A tyrosine on a helix, beside the edge of a β-strand, is the landmark of this site on an AsnC family transcriptional regulator from Actinomycetes.

Target: MADLDELDTAILAELQSDARKTNRDVAAAVGASPTTTLDRTRALRERGVIRGSLLDVDLDLIGRPVQALITVSVVKPSRHNIEAFRDWVRSLPDTLSVFVTSGSEDFLIHVALPDNNSLYAFVIDKLTERPEVADVRASIVYEHLRNDRITPTNAHGRRRT

Starting minibinder: SGRQRAMHRRRLRIFFGLKTDEEKLAHQREVERTQEELPLGLLLTIDLEGNFRVKVDREKLAQ

Predicted structure:
């Protein structure tokens, strides 16, 4: 488990609000020297706490206004078959994300497509063509709201001795 | 944006079930037509909001 402190938490908050902030701007915002801030930010990246940054793209404006959550059940699940299906569906251009889930459903897939016919074709022409697929349910997403700032639960000022 | 709000309002009206008997009948006919075009072994259900499910009968698909 990562051992974060209050300065790490503040740096994370600044970079979550705008990942393009300069080290100088982050340092000023968190009340630390530029050298300290740089070292801490580098450590957060090297430890994998910060994995990268991504553009937040407006799906409607790029021609993908139809979003759905697709649940897939497969027959004869094995580790190999689950991983093969996961990797394949993740590679499809319409797939935004893939959840491998426990319970009676094996996958939850978030997709964004141009229209309802494309969604239907994604299910019929791609998913059901896979011999392992037994059941597919698609729920239309009317609204997707994301929280931009995630606070750590493991931050403290504990000293290591 | 105004487009996003207009789309949200349209979805919300549909979600609250403002379908007439004529619209429900047209929906049923469309679902039946779509089912007829599918391979034997795919069972499609679609609700009035566009949510759908496909069950796969592998024995019928192998025919």
């Amino acid at each position: 488990m990562a051992d974060l402190d209050e300065l790490d938490t503040a740096i994370l908050a600044e970079l979550q609000s705008d990942a393009r902030k300069t080290n100088r701007d982050v340092a000023a915002a968190v009340g630390a020297s530029p050298t300290t801030t740089l070292d801490r930010t580098r450590a957060l990246r090297e430890r994998g706490v910060i994995r990268g940054s991504l553009l937040d793209v407006d799906l409607d404006l790029i021609g993908r206004p139809v979003q759905a959550l697709i649940t897939v059940s497969v027959v004869k699940p094995s580790r190999h078959n689950i991983e093969a299906f996961r990797d394949w569906v993740r590679s499809l251009p319409d797939t935004l994300s893939v959840f491998v889930t426990s319970g009676s459903e094996d996958f939850l897939i978030h997709v964004a497509l141009p229209d309802n016919n494309s969604l239907y074709a994604f299910v019929i022409d791609k998913l059901t063509e896979r011999p392992e697929v037994a059941d597919v349910r698609a729920s239309i997403v009317y609204e997707h709201l994301r929280n931009d700032r995630i606070t750590p639960t493991n931050a403290h000022g504990r000293r290591r001795t | 944006s105004g487009r996003q709000r207009a789309m949200h309002r349209r979805r919300l009206r549909i979600f609250f079930g403002l379908k007439t008997d004529e619209e429900k009948l047209a929906h049923q006919r469309e679902v039946e037509r779509t089912q007829e075009e599918l391979p034997l072994g795919l069972l499609l259900t679609i609700d009035l909001e566009g949510n759908f499910r496909v069950k796969v009968d592998r024995e019928k698909l192998a025919q």

Every verdict on binding here comes from predicted structures, with nothing measured. Residues numbered up to 63 are the binder's, and higher numbers are the target's. Each design is built from and compared with the baseline, the best so far.

Problem: On the binder's second strand, R53 forms a salt bridge with target D135 and V54 lies against I124 and T128. Loop residue E49 grazes I140 and Y142. Is E49R+R53K+V54T predicted better, worse or a tie?

Solution: Worse, with no reliable pose. A shorter cation and a hydroxyl in a greasy spot are both suspects, but this design cannot separate the substitutions.

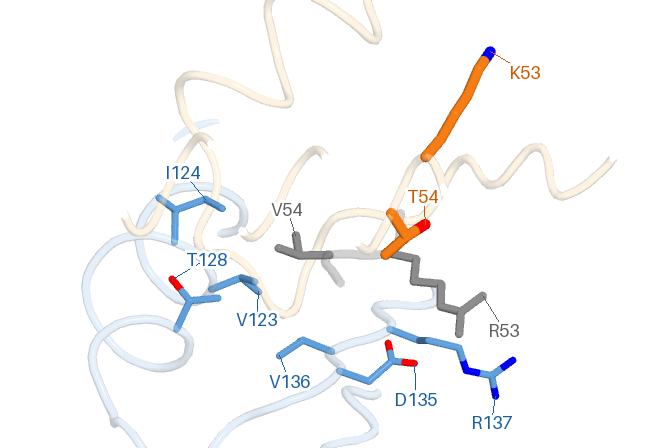
V54T and R53K on the baseline pose near target I124, T128 and D135, with old side chains gray, new ones orange and target residues blue. The close-ups each come from a single predicted structure, whose polar contacts are dashed; only those that persist from model to model count as bonds in the text.

Problem: F52 nestles against target L119, V123 and A138. Is the binder predicted to attach better after F52V?

Solution: No, less well, and its placement is uncertain. Valine is probably too small for this hydrophobic patch.

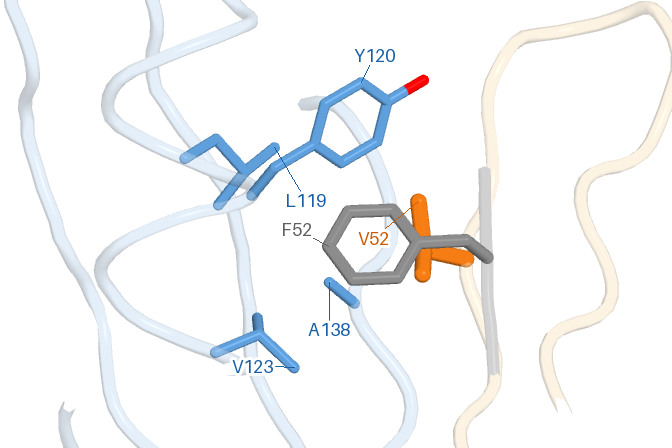
F52V with target L119, Y120, V123 and A138.

Problem: Is F52D, at that same patch, bad news for predicted binding?

Solution: Yes, and again no dependable pose emerges. Aspartate likely gives up the ring's coverage while putting a charge among nonpolar groups.

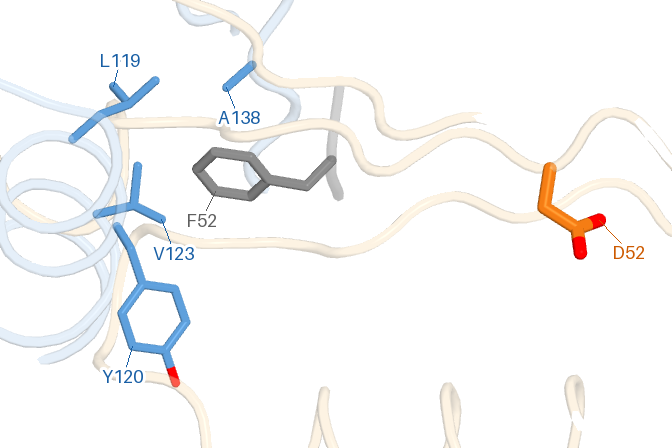
F52D on the baseline pose, near target L119, V123 and A138.

Problem: V56 touches target T128 and pairs its backbone with A134. Is V56I predicted better, worse or a tie?

Solution: A tie. Isoleucine keeps both contacts and reaches V133, while L42 meets T128 and R53 nears the like-charged R137. These changes may offset each other.

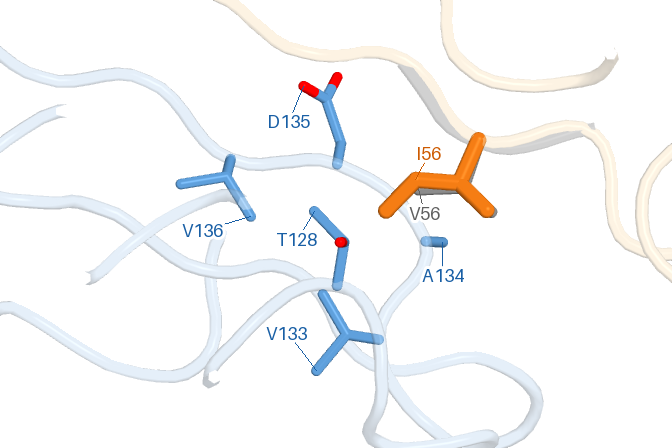
V56I with target T128, V133 and A134.

Problem: E49 and G50 skim target I140, and R53 pairs with D135. Should E49D+G50V+R53G attach better?

Solution: No, less well by prediction, with no trustworthy pose. Glycine cannot form the salt bridge and may loosen the strand, though the other substitutions could share the blame.

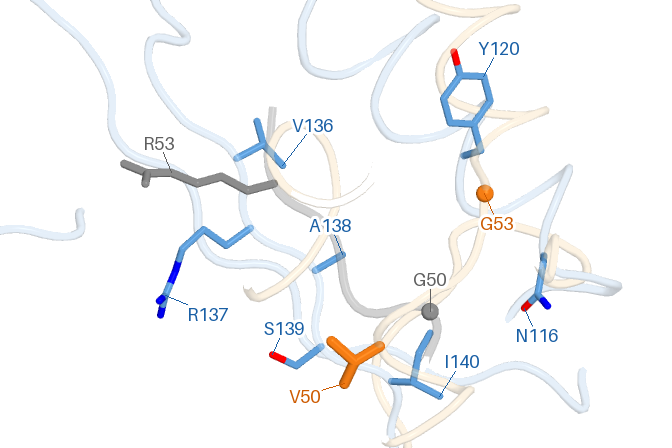
R53G and G50V on the baseline pose, beside target V136 through I140.

Problem: F15, on the first helix, rests against target Y142. Is F15Y bad news for predicted binding?

Solution: Neither good nor bad. The ring still meets Y142, and the hydroxyl apparently adds little.

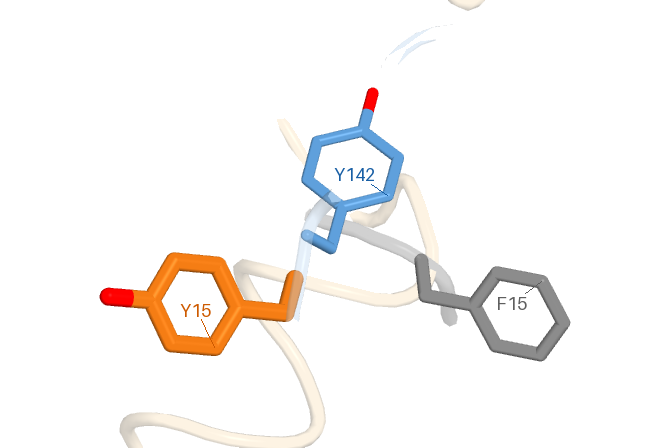
F15Y with target Y142, the old binder laid onto the new pose.

Problem: K55 only brushes target A134 and D135. Is K55R predicted better, worse or a tie?

Solution: A tie. Arginine keeps the charge and stays just as peripheral, while R53 again approaches R137.

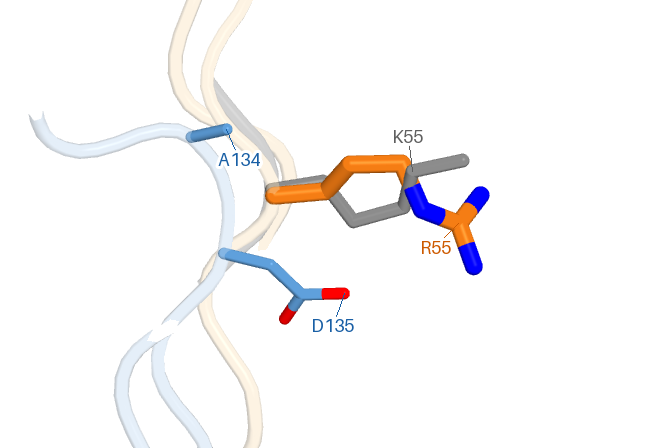
K55R with target A134 and D135.

Problem: F16 has no stable target contact, L38 touches I124, and V56 touches T128 and A134. Is the binder predicted to attach better after F16Q+L38K+V56I?

Solution: Yes, far better, and this becomes the baseline. The pose shifts. Q16 hydrogen-bonds to target N116 and Y120, I56 reaches V133, and R5 hydrogen-bonds to the backbone of I124 and T128. Meanwhile K38, L42 and V54 lose contact with I124, and F15 leaves Y142.

The gain plausibly comes from the first helix settling against the target's helix. V56I alone tied, so the other substitutions probably matter, but neither is isolated.

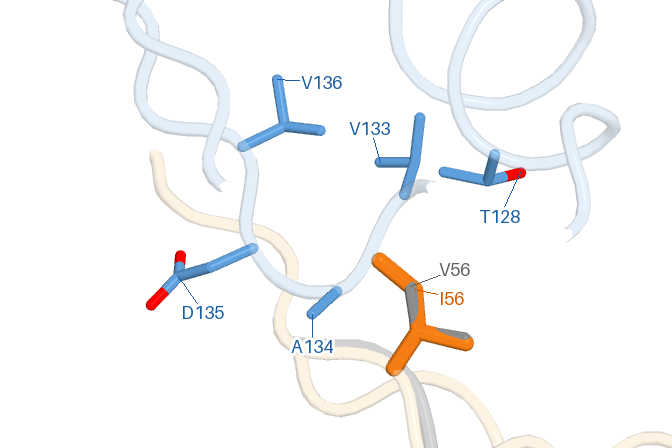
V56I with target T128, V133 and A134.

Problem: R58 hydrogen-bonds to the backbone of target T128, R130 and V133 and leans on P131. Is R58N bad news for predicted binding?

Solution: Yes, very. Asparagine merely grazes V75, and Q16 loses its bond to N116. Arginine's reach and spread of donors seem necessary for the carbonyls where the target helix ends.

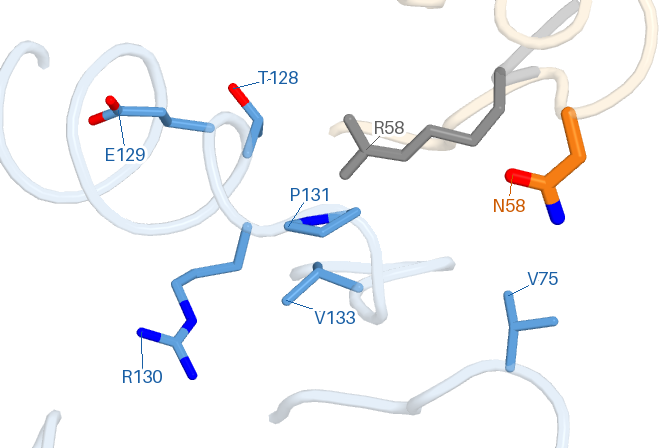
R58N with target V75, T128, R130, P131 and V133.

Problem: L42, on the first strand, hardly reaches target T128. Is L42V predicted better, worse or a tie?

Solution: Much worse. Valine makes no lasting contact, and R5 loses its hydrogen bonds to I124 and T128. Leucine may support the packing that positions the first helix.

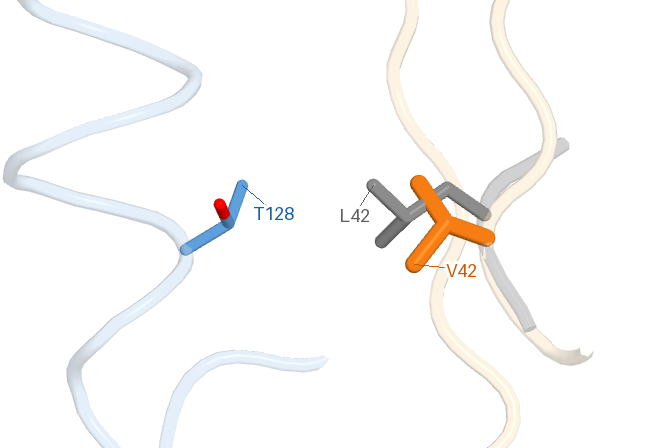
L42V with target T128.

Problem: V54 touches target T128 and pairs its backbone with V136. Should V54I attach better?

Solution: Yes, it is predicted to, and it becomes the baseline. Isoleucine keeps those contacts and regains I124, although the bond from Q16 to N116 goes. The extra carbon probably fills a gap while preserving the β-branching that suits strands.

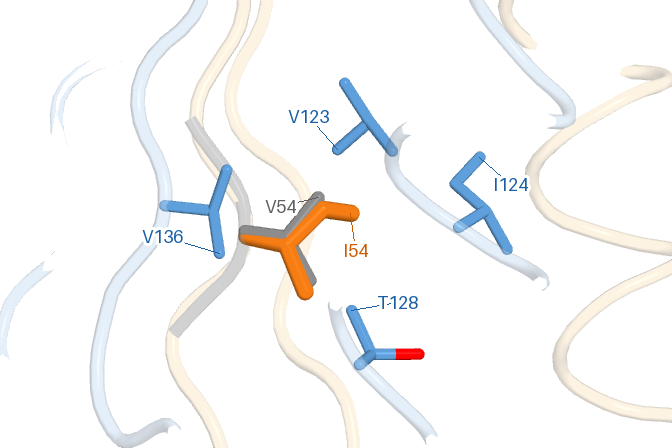
V54I with target I124, T128 and V136.

Problem: R13 lies along target N117 and Y120. Is R13Q bad news for predicted binding?

Solution: Neither good nor bad. Glutamine touches the same residues, suggesting the charge is dispensable.

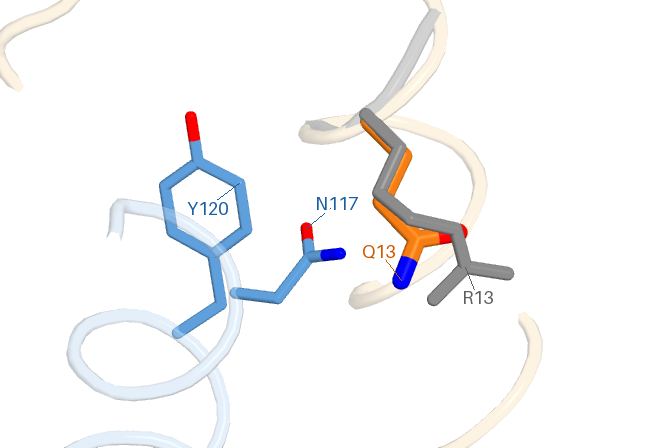
R13Q with target N117 and Y120.

Problem: V31, on the second helix, has no persistent target contact. Is V31M predicted better, worse or a tie?

Solution: Worse. Methionine has none either, so the contacts leave this unexplained.

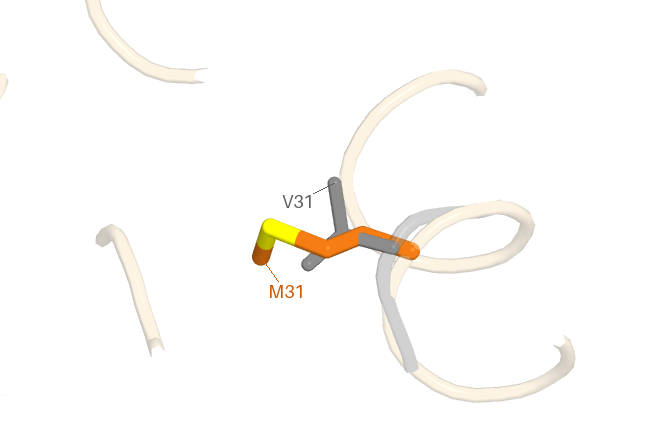
V31M, with no target residue near enough to draw.

Problem: G50 skims target I140, F52 covers L119, Y120, V123 and A138, and I56 touches T128, V133 and A134. Should G50E+F52L+I56V attach better?

Solution: No, far less well by prediction, and the pose is unresolved. Losing the ring fits the earlier results at 52, but losing glycine's flexibility could also hurt.

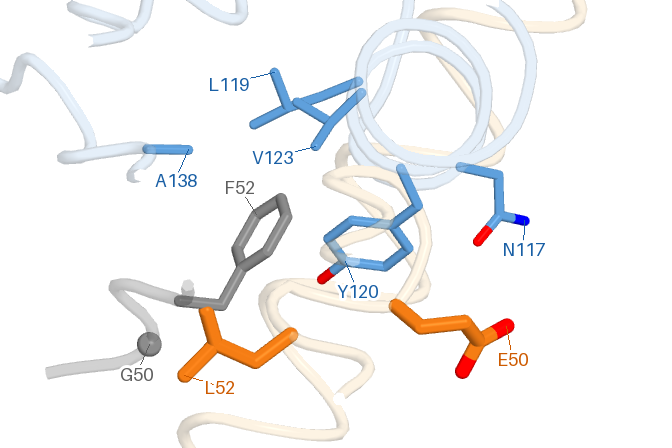
F52L and G50E on the baseline pose, near target L119, Y120, V123 and A138.

Problem: N51 touches target S139 and hydrogen-bonds to the I140 backbone. Is N51Y bad news for predicted binding?

Solution: Yes, very, leaving no credible pose. A bulky ring probably cannot reproduce the small amide's bond.

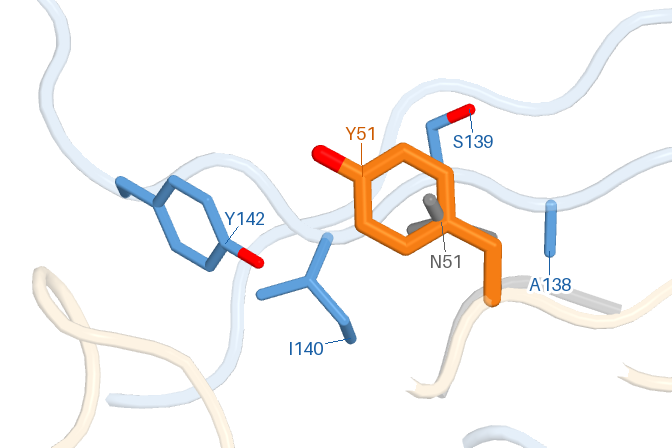
N51Y with target S139, I140 and Y142.

Problem: L12 sits against target Y120. Is L12V predicted better, worse or a tie?

Solution: Worse. Valine still touches Y120, but the helix's contacts rearrange: R5, H8 and R9 gain some, while R5, R13 and Q16 lose packing with E129, N117 and N116 respectively. Shorter and less suited to helices, valine may seat this one differently.

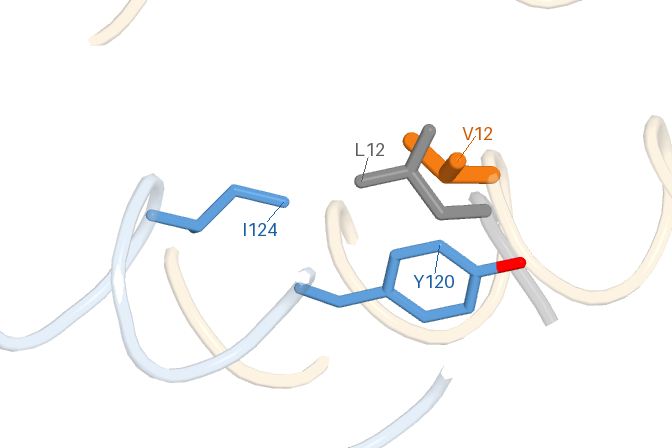
L12V with target Y120 and I124.

Problem: R5 hydrogen-bonds to target I124 and T128 and forms a salt bridge with E129. Q16 bonds to Y120, and I54 touches I124 and T128. Should R5H+Q16T+I54L attach better?

Solution: No, far less well by prediction, with no convincing placement. Shorter polar side chains may miss their partners and leucine may fit differently, but no single cause is established.

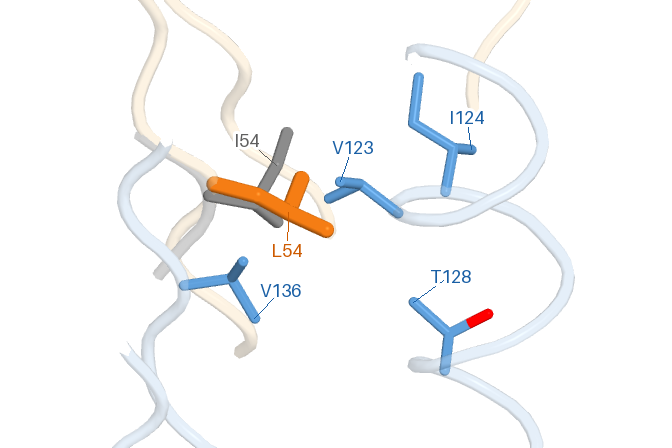
I54L with target I124, T128 and V136.

Problem: R53 pairs with target D135 and lies against R137. Is R53K alone bad news for predicted binding?

Solution: Yes. Lysine keeps R137 but loses the salt bridge, and R58 loses a bond to the P131 backbone. Arginine's reach and shape seem to matter beyond its charge.

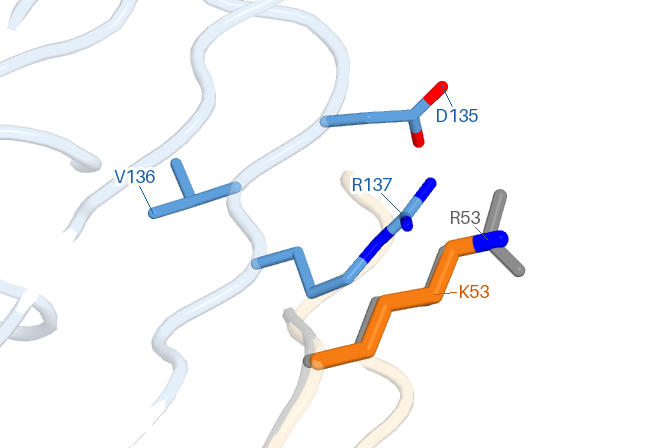
R53K with target D135 and R137.

Problem: L12 and Q16 both engage target Y120, Q16 also touches N116, and I56 reaches V133. Is L12I+Q16W+I56V predicted better, worse or a tie?

Solution: Much worse. I12 and W16 still meet Y120, with tryptophan donating or sharing a hydrogen bond, but the N116 and V133 contacts vanish and R13 leaves N117 and Y120. The large ring may crowd the helix, though its effect is not isolated.

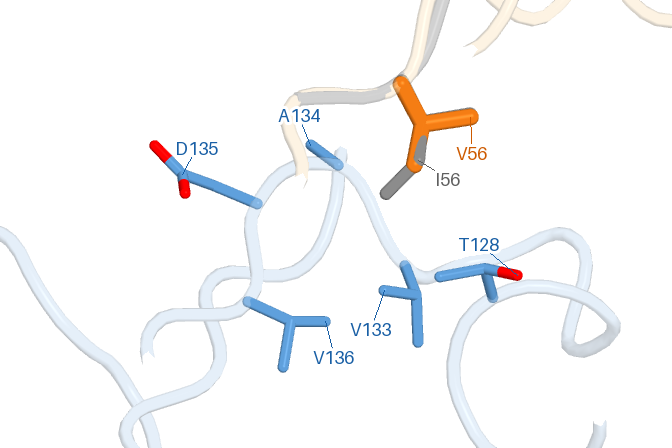
I56V with target T128, V133 and A134.

The best design carries F16Q+L38K+V54I+V56I. It is predicted to bind far better than the start, with a confidently modelled interface.

Final sequence: SGRQRAMHRRRLRIFQGLKTDEEKLAHQREVERTQEEKPLGLLLTIDLEGNFRIKIDREKLAQ

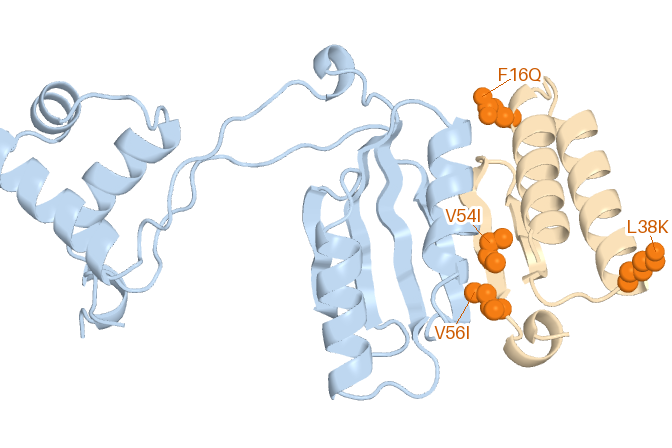
The final complex, with the target pale blue, the binder pale orange and changed side chains as orange spheres.

The predictions favor a binder strand that pairs with the target backbone at A134, V136 and A138. It does best with phenylalanine at 52 over L119, Y120, V123 and A138, and isoleucine at 54 against I124 and T128. Position 56 takes a branched hydrophobe, with isoleucine reaching V133. Around these belong asparagine at 51 for the I140 backbone, arginine at 53 for D135, and arginine at 58 for the carbonyls from T128 to V133.

They also favor a binder helix along the target's helix, with L12 and Q16 at Y120, R5 bonding to I124, T128 and E129, and R9 pairing with D125. Position 13 accepts arginine or glutamine.

The models argue against shrinking or charging position 52, putting a ring at 51, and shortening the side chains at 12, 53 or 58. Even L42 and V31, which have little or no target contact, are best kept.